The starting design was a nanobody set against a Cyanovirin-N domain-containing protein from Exidia glandulosa HHB12029, which it met with both its CDR loops and its framework.

Target: MRIIIFMLLATGATAGSFLDNCEQTSLSLQGSTLSALCTSDNKTATIDLNDCVYNSDSYLTCGRQTAYTDTCWGCWLPDDGTLRCQCLDTAHNQVWSQSVSLDSCLIYVNGGLAC

Starting design: QVQLVESGGGLVQAGGSLRLSCAASGSTFSIKVMGWYRQAPGKQRELVAAITSDGIILYADSVKGRFTLSRDNAKNTVYLQMNSLKPEDTAVYYCNVHTGIDYWGQGTQVTVSS

Backbone model:
């Protein structure tokens, strides 16, 4: 018979990675709006990814500039939290398969999502 | 706000042909891109072919020369003519329409038997 050991983790009151605080299986993308169920308050948090991600010469990049949806399409979000799209480069001649981990773009702070 | 109706999937022998269609309805004024993606079990969804409003057509390397994407602008419909089908083309094929927002069809199964 195996012994189950309880591990108690003490958590600090700091901004944490998005996927440390929100359920990966609850991730939902509608348009550019991300929704997630975040365990600290059992509420759905939302954020507009156009405020958090932009296309830099075909590369999906964390930050706020132009809306990535202007030059990226076919966007979808697997359970691993990686945003995947096809994006134009600055020459507008070629399209590249691109991805960015939303865990690198988003934080959970003050009971909500921010970037 | 955009509804997609996919058709044309099914079972076909290797070397055969299928034609997929995807009709967009609703708020179609701002369509920027239309196309097809596919996903096989245990694999990532991948681009097959897409057409921009400027008329640029893109194909995955694996389908170039075998698949042809065309668009009927009056009907907001794209067609994927799939020739010389291989077992590796077996997947669920999804229509994608982009207006600034991505809309996805329900998927249509394509199965290529050897």
């Amino acid at each position: 018979m195996r012994i189950i050991i309880f591990m108690l983790l003490a958590t600090g009151a700091t901004a944490g990675s998005f996927l440390d605080n929100c359920e990966q299986t609850s991730l939902s993308l509608q348009g550019s709006t991300l929704s997630a169920l975040c365990t600290s308050d059992n509420k759905t948090a939302t954020i507009d990814l156009n405020d958090c991600v932009y296309n830099s010469d075909s590369y999906l990049t964390c930050g706020r500039q132009t809306a990535y949806t202007d030059t990226c399409w076919g966007c979808w979000l697997p359970d691993d939290g990686t945003l995947r799209c096809q994006c134009l480069d600055t020459a507008h001649n070629q399209v590249w398969s691109q991805s960015v981990s939303l865990d690198s773009c988003l934080i959970y702070v003050n009971g909500g999502l921010a970037c | 706000q955009v509804q997609l109706v996919e058709s044309g999937g099914g079972l076909v022998q290797a070397g055969g042909s299928l034609r997929l269609s995807c009709a967009a309805s609703g708020s179609t004024f701002s369509i920027k891109v239309m196309g097809w993606y596919r996903q096989a079990p245990g694999k990532q969804r991948e681009l097959v072919a897409a057409i921009t409003s400027d008329g640029i057509i893109l194909y995955a390397d694996s389908v170039k020369g075998r698949f042809t994407l065309s668009r009927d602008n009056a009907k907001n419909t794209v067609y994927l003519q799939m020739n010389s089908l291989k077992p590796e083309d077996t997947a669920v094929y999804y229509c994608n329409v982009h207006t600034g927002i991505d809309y996805w069809g329900q998927g249509t199964q394509v199965t290529v038997s050897s």

Numbering runs sequentially along each chain and follows no antibody scheme. All structures and outcomes here were computed, and none was confirmed by experiment.

The binder's Val33 (CDR1), Leu58 (CDR2), His98 and Asp102 (both CDR3) gathered around Trp73 in a target loop. Framework residues Tyr37, Gln44, Arg45, Leu47 and Trp104 covered the next stretch of that loop and the target strand carrying Arg84 and Gln86.

The first design changed isoleucine 56 to threonine and leucine 58 to phenylalanine in CDR2, and isoleucine 101 to glycine in CDR3. On the target, Ile56 had grazed His92, Leu58 had rested on Trp73 and Val95, and Ile101 had lain against Gly31. Predicted affinity improved over the start, and this design became the baseline. Phe58 added target Leu88 to leucine's contacts, Thr56 made no lasting contact, and Gly101 skimmed target Gly31, Ser32 and Thr69. The ring may have covered the hydrophobic patch better, though no mutation could be credited alone.

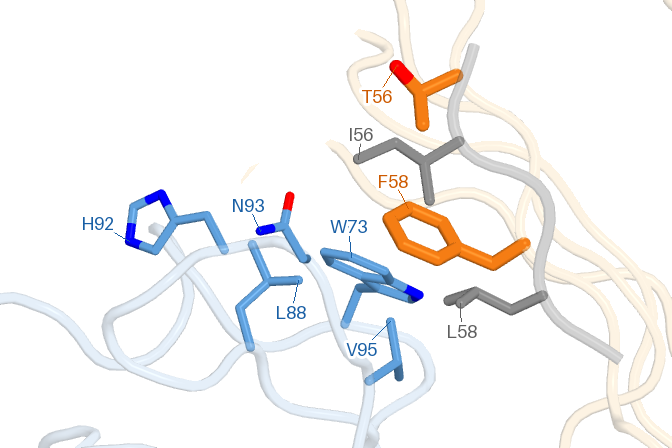
Leucine 58 to phenylalanine and isoleucine 56 to threonine, with old side chains gray, new ones orange, and target Trp73, Leu88, His92 and Val95 blue. The close-ups each come from a single predicted structure, whose polar contacts are dashed; the text goes by what most predictions agree on, which may be fewer bonds.

Next came asparagine 96 to aspartate and glycine 100 to aspartate, both in CDR3. Asn96 had brushed target Gly74, and the Gly100 backbone had hydrogen-bonded to target Thr69. Relative to the baseline, the pair made a better predicted binder and was carried forward as the new baseline. Both aspartates kept the old contacts, which left the gain unexplained, although the added negative charge may have contributed.

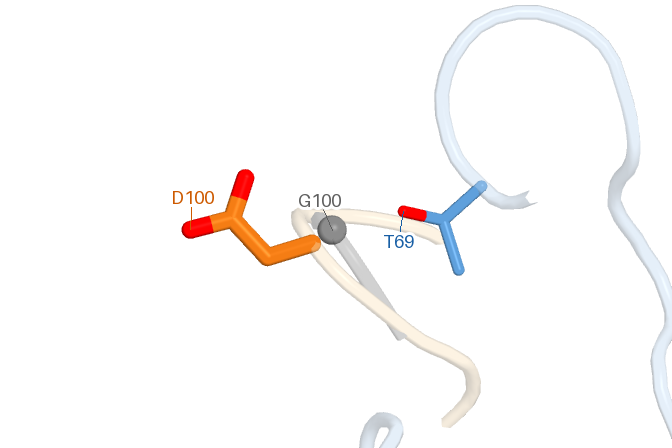
Glycine 100 to aspartate beside target Thr69.

Alanine 50 to aspartate and threonine 52 to arginine, in CDR2, were combined with aspartate 102 to asparagine. Ala50 and Thr52 had grazed target Trp73, while Asp102 had lain along it and hydrogen-bonded to the backbone of target Gly74 and Cys75. Binding after these mutations was predicted to be reduced. Asp50 and Arg52 both engaged target Trp73 and Gln94, and Asn102 kept the backbone bonds and added one to target Gly31. However, Asn102 and binder Phe58 both left Trp73, so the new polar bonds may not have repaid the lost packing.

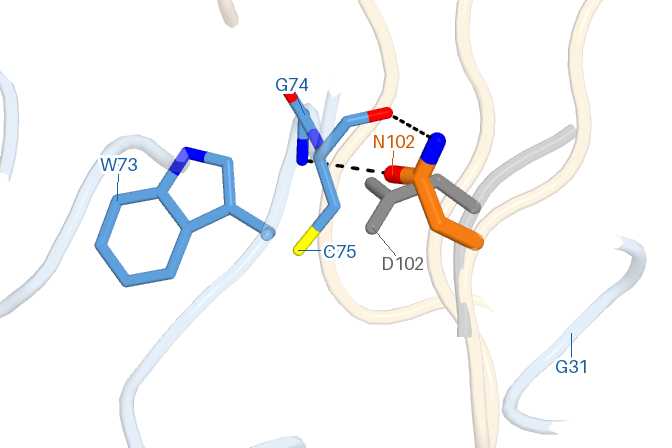
Aspartate 102 to asparagine with target Gly31, Trp73, Gly74 and Cys75.

Alanine 50 to leucine, at the edge of target Trp73, was paired with tyrosine 103 to valine in CDR3, where the ring had rested on target Gly31. In predicted binding, the advantage went to the baseline by a wide margin. Leu50 still only grazed Trp73, Val103 had no stable partner, and binder Phe58 lost Trp73. Valine was probably too short to replace the ring, and leucine's bulk bought no new contact.

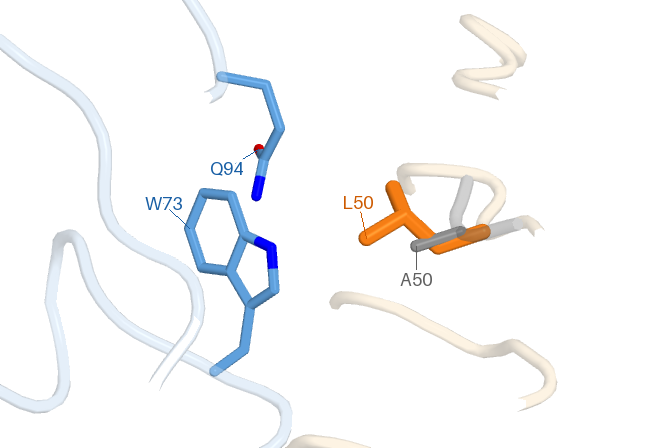
Alanine 50 to leucine near target Trp73 and Gln94.

Another design changed phenylalanine 58 to leucine, aspartate 100 to serine and aspartate 102 to lysine. In the baseline, Phe58 touched target Trp73, Gln94 and Val95, Asp100 bonded to target Thr69, and Asp102 held the Trp73 loop. With these mutations included, the binder was expected to underperform the baseline badly. It could not be placed reliably. Lysine cannot accept hydrogen bonds from backbone amides as aspartate can, which may have been part of the cause.

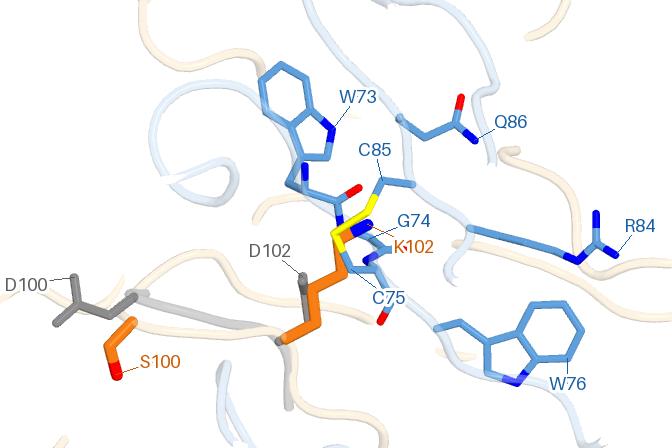
Aspartate 102 to lysine and aspartate 100 to serine, laid onto the baseline pose near target Trp73 through Trp76.

Aspartate 96 to asparagine, histidine 98 to tyrosine and glycine 101 to glutamine were tried together. His98 had bonded to the backbone of target Thr69 and Cys72 and leaned on target Trp73, whereas the other two had made only glancing contact. The computed effect on binding was strongly unfavorable. No dependable pose emerged, but tyrosine plausibly could not reproduce histidine's hydrogen bonds in the same space.

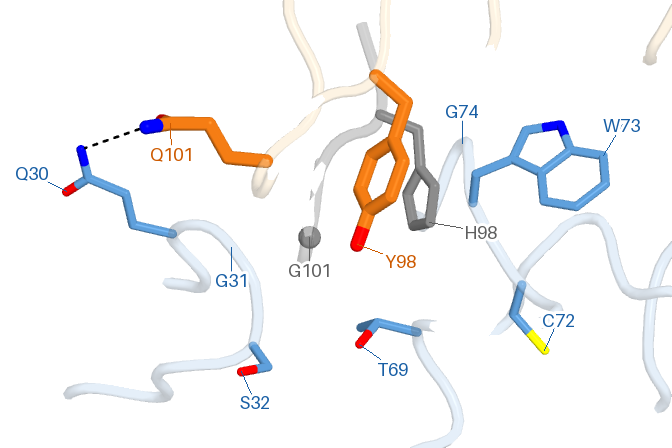
Histidine 98 to tyrosine and glycine 101 to glutamine with target Gly31, Thr69, Cys72 and Trp73.

Aspartate 96 to serine and aspartate 100 to serine replaced the acidic residues beside target Gly74 and Thr69. Predicted affinity diminished versus the baseline. Ser96 still brushed Gly74, and the Ser100 backbone bonded to target Asn50 as well as Thr69, but binder Phe58 lost target Trp73 and Gln94. The aspartates may therefore have acted indirectly, through charge or loop shape.

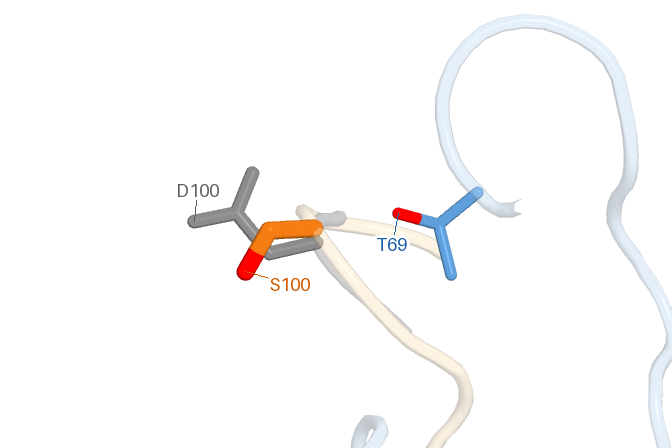
Aspartate 100 to serine beside target Thr69.

Aspartate 100 to leucine and aspartate 102 to asparagine altered the residues bonded to target Thr69, Gly74 and Cys75. Relative to the baseline, they made a much poorer predicted binder. Its placement was too uncertain to read contacts from, though removing negative charge from CDR3 was a possible cause.

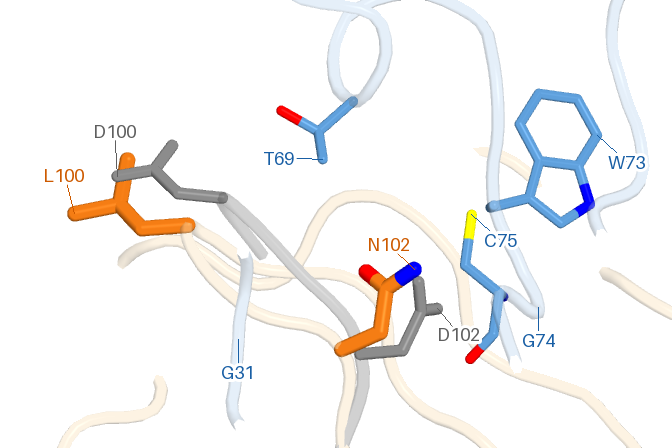
Aspartate 102 to asparagine and aspartate 100 to leucine, laid onto the baseline pose near target Thr69, Gly74 and Cys75.

Phenylalanine 58 to methionine came with aspartate 96 to leucine. The ring had covered target Trp73, Gln94 and Val95, and the aspartate had skimmed target Gly74. The modelled binding comparison went heavily to the baseline. Met58 kept only Gln94 and Leu96 stayed marginal, while binder Tyr37 lost target Gln86 and binder Gln44 lost target Arg84. A flexible chain may have been a poor substitute for a flat ring, but either mutation could have shifted the framework.

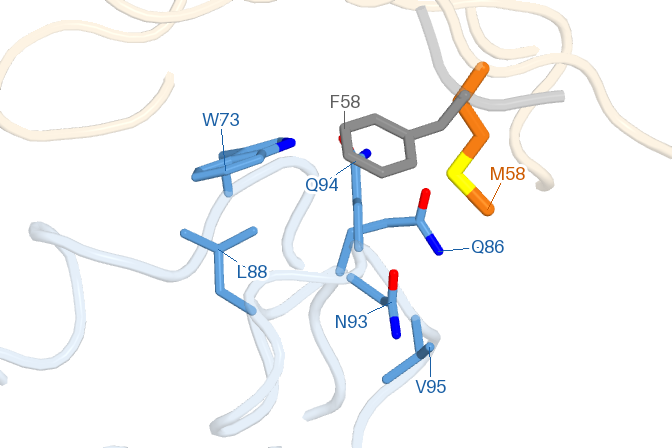
Phenylalanine 58 to methionine with target Trp73, Leu88, Gln94 and Val95.

Aspartate 96 to glutamate and aspartate 100 to serine revisited the positions facing target Gly74 and Thr69. With this pair included, the binder was predicted to fall far short of the baseline. Glu96 reached the Gly74 backbone with a hydrogen bond, and the Ser100 backbone bonded to target Asn50 and Thr69. Yet binder Tyr37 and Leu47 lost target Gln86, and binder Phe58 lost target Trp73. Because Ser100 had cost less alongside Ser96, glutamate's length seemed a liability despite its conserved charge.

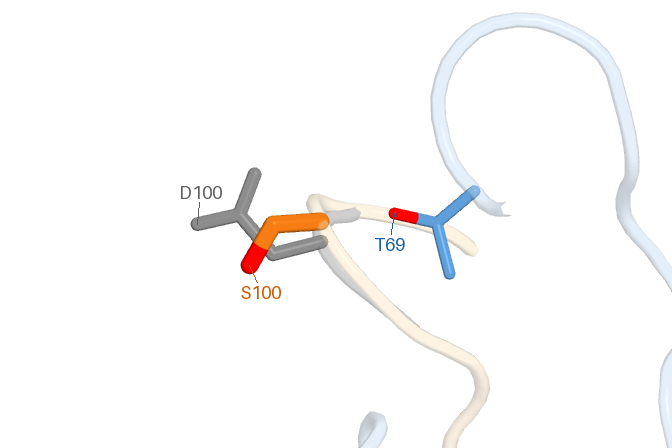
Aspartate 100 to serine next to target Thr69.

Glycine 101 to glutamine and tyrosine 103 to phenylalanine changed residues that had respectively skimmed and rested on target Gly31. For predicted binding, the pair was very unfavorable. Gln101 lay against Gly31 and bonded to its backbone, but Phe103 held no steady contact, and binder Gln44 lost its bond to target Arg84. Added bulk at 101 may have displaced the binder, or the tyrosine hydroxyl may have mattered.

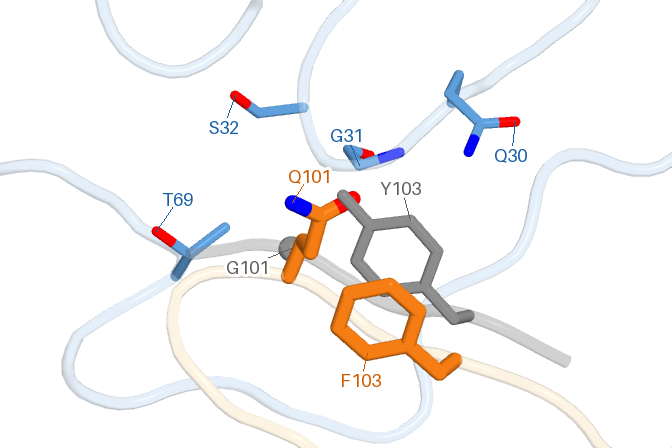
Glycine 101 to glutamine and tyrosine 103 to phenylalanine with target Gln30, Gly31, Ser32 and Thr69.

Aspartate 100 to tyrosine and aspartate 102 to tryptophan put aromatics where the binder had bonded to target Thr69, Gly74 and Cys75. Computed affinity diminished sharply versus the baseline. No trustworthy arrangement was found, perhaps because large rings could not stand in for compact acids against the target backbone.

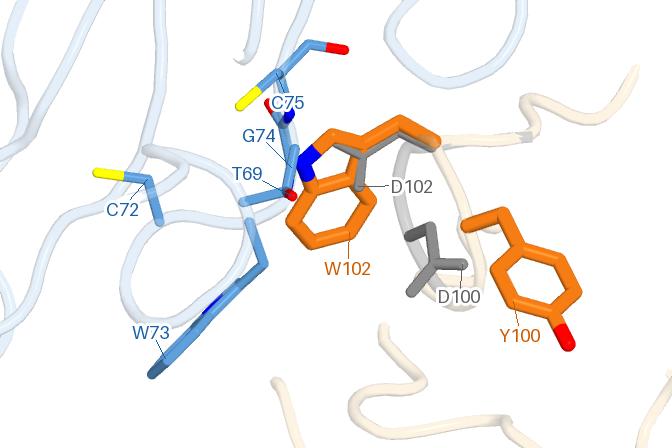
Aspartate 102 to tryptophan and aspartate 100 to tyrosine, laid onto the baseline pose near target Thr69 and Cys72 through Cys75.

Aspartate 96 to isoleucine and aspartate 102 to tyrosine replaced a light contact with target Gly74 and a close one with target Trp73 through Cys75. Compared with the baseline, the result was a far poorer binder in the prediction. The pose was unresolved, and loss of the backbone bonds made by Asp102 was one plausible reason.

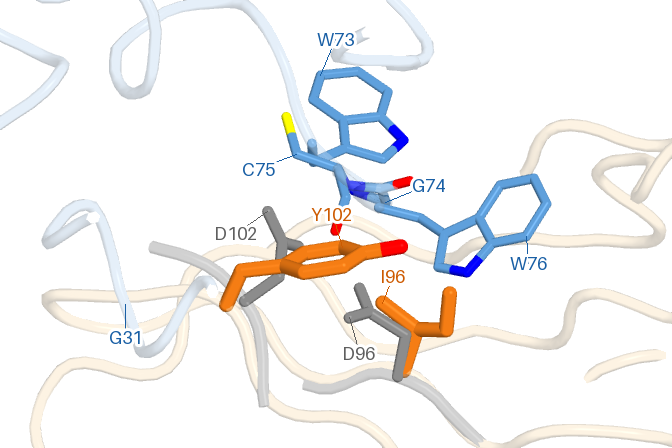
Aspartate 102 to tyrosine and aspartate 96 to isoleucine, laid onto the baseline pose near target Trp73 through Trp76.

Alanine 50 to valine and tyrosine 103 to threonine returned to the residues that had grazed target Trp73 and covered target Gly31. Binding after these mutations was expected to be greatly reduced. The complex was too uncertain to explain the drop, though this design again enlarged position 50 while removing the ring at 103.

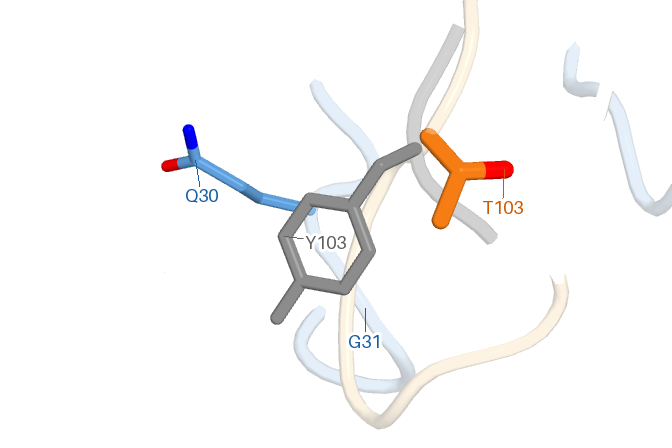
Tyrosine 103 to threonine, laid onto the baseline pose near target Gln30 and Gly31.

Aspartate 96 to glycine was joined by glycine 101 to leucine. Asp96 had sat at the fringe of target Gly74, and Gly101 near target Gly31, Ser32 and Thr69. The baseline held a large advantage in predicted binding. No reliable contacts could be read, but moving glycine's flexibility from one position to another may have reshaped CDR3.

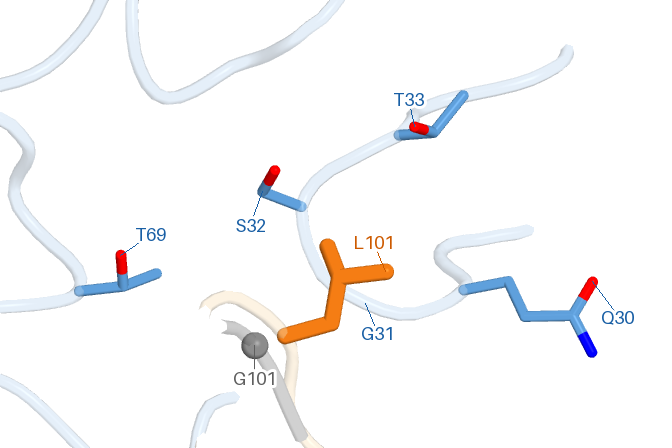
Glycine 101 to leucine, laid onto the baseline pose near target Gly31, Ser32 and Thr69.

Aspartate 96 to asparagine, aspartate 100 to glycine and aspartate 102 to asparagine changed the acids facing target Thr69 and Trp73 through Cys75. With all three included, the binder was predicted to trail the baseline by far. It had no well-defined pose. Since asparagine nearly preserves aspartate's shape, charge may have mattered, although glycine could also have loosened the loop.

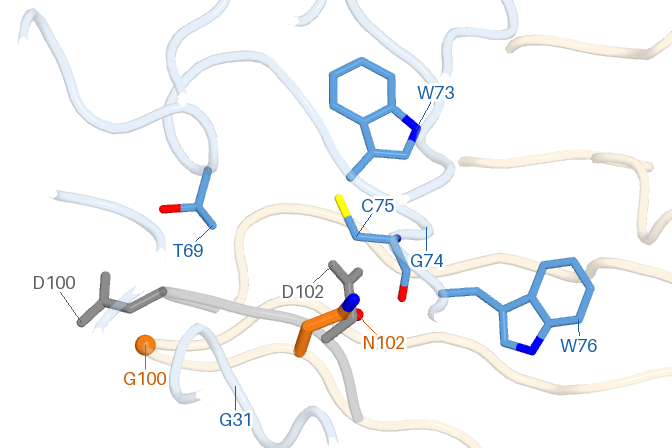
Aspartate 102 to asparagine and aspartate 100 to glycine, laid onto the baseline pose near target Thr69 and Trp73 through Trp76.

Valine 33 to phenylalanine accompanied aspartate 102 to serine and tyrosine 103 to asparagine. Val33 and Asp102 had flanked target Trp73, and Tyr103 had met target Gly31. The modelled effect on binding was highly unfavorable. Without a credible pose, crowding at Trp73 and shortened reach from CDR3 remained conjectures.

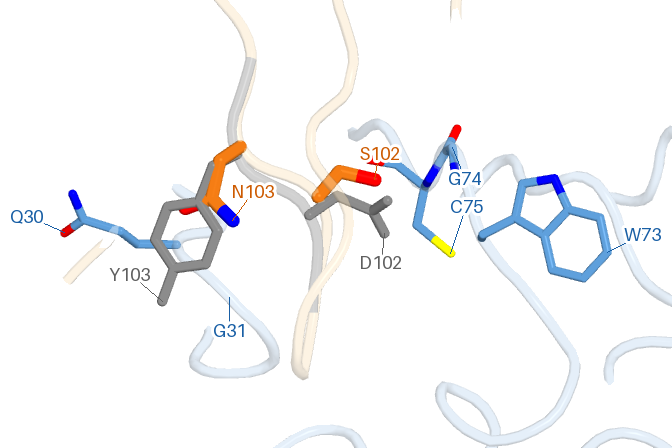
Aspartate 102 to serine and tyrosine 103 to asparagine, laid onto the baseline pose near target Gly31 and Trp73 through Cys75.

Glycine 101 to tyrosine and aspartate 102 to asparagine altered neighbors that had respectively skimmed target Gly31 and bonded to target Gly74 and Cys75. Predicted affinity fell steeply from the baseline. The binder's position was uncertain, but the result fitted the idea that position 101 had little room for a large side chain.

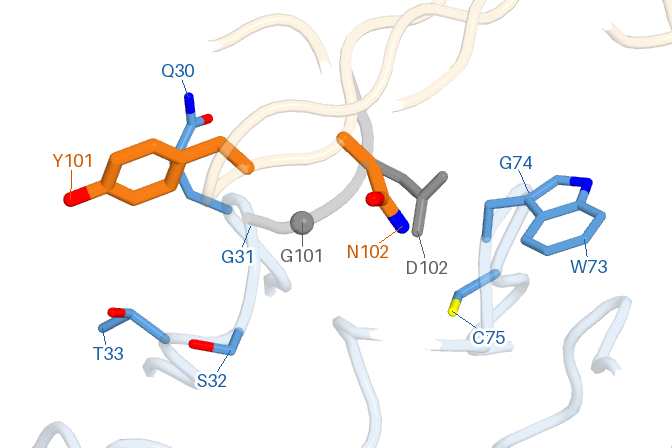
Aspartate 102 to asparagine and glycine 101 to tyrosine with target Gly31, Ser32 and Trp73 through Cys75.

Valine 33 to asparagine and histidine 98 to aspartate replaced residues lying against target Trp73, with His98 also bonded to target Thr69 and Cys72. Relative to the baseline, they made a much weaker predicted binder. No convincing complex was obtained, and these small polar side chains probably offered the tryptophan ring a poorer surface.

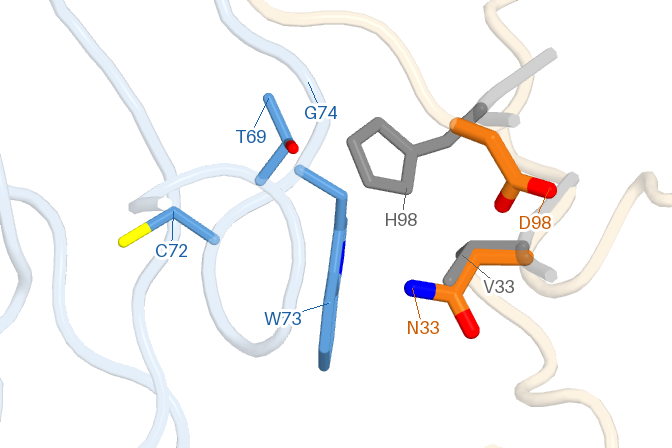
Histidine 98 to aspartate and valine 33 to asparagine, laid onto the baseline pose near target Thr69, Cys72 and Trp73.

The best design overall was the second, carrying Thr56, Phe58, Asp96, Asp100 and Gly101. It was predicted to bind far better than the start, with a confidently modelled interface that included a salt bridge from binder Lys32 to target Asp70.

Final design: QVQLVESGGGLVQAGGSLRLSCAASGSTFSIKVMGWYRQAPGKQRELVAAITSDGTIFYADSVKGRFTLSRDNAKNTVYLQMNSLKPEDTAVYYCDVHTDGDYWGQGTQVTVSS

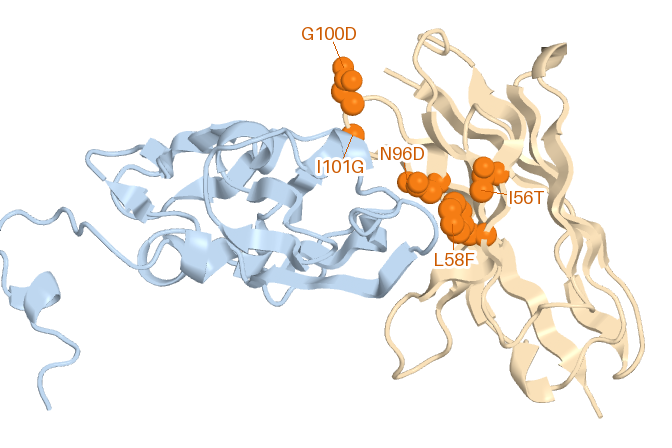
The whole final complex, with the target pale blue, the binder pale orange, and side chains that differ from the start as orange spheres.

The predictions favored a binder that enclosed target Trp73 and hydrogen-bonded to the nearby backbone. That meant a compact hydrophobic residue at 33, phenylalanine at 58, histidine at 98 and aspartate at 102, supported by framework contacts with target Trp76, Arg84 and Gln86. They also favored short acids at binder positions 96 and 100, alanine at 50, glycine at 101 and tyrosine at 103. Because mutations always came in groups, these individual preferences remained inferences. The changes to avoid were removing CDR3's acids, adding bulk at 50, 96 or 101, and trading packing on target Trp73 for extra hydrogen bonds.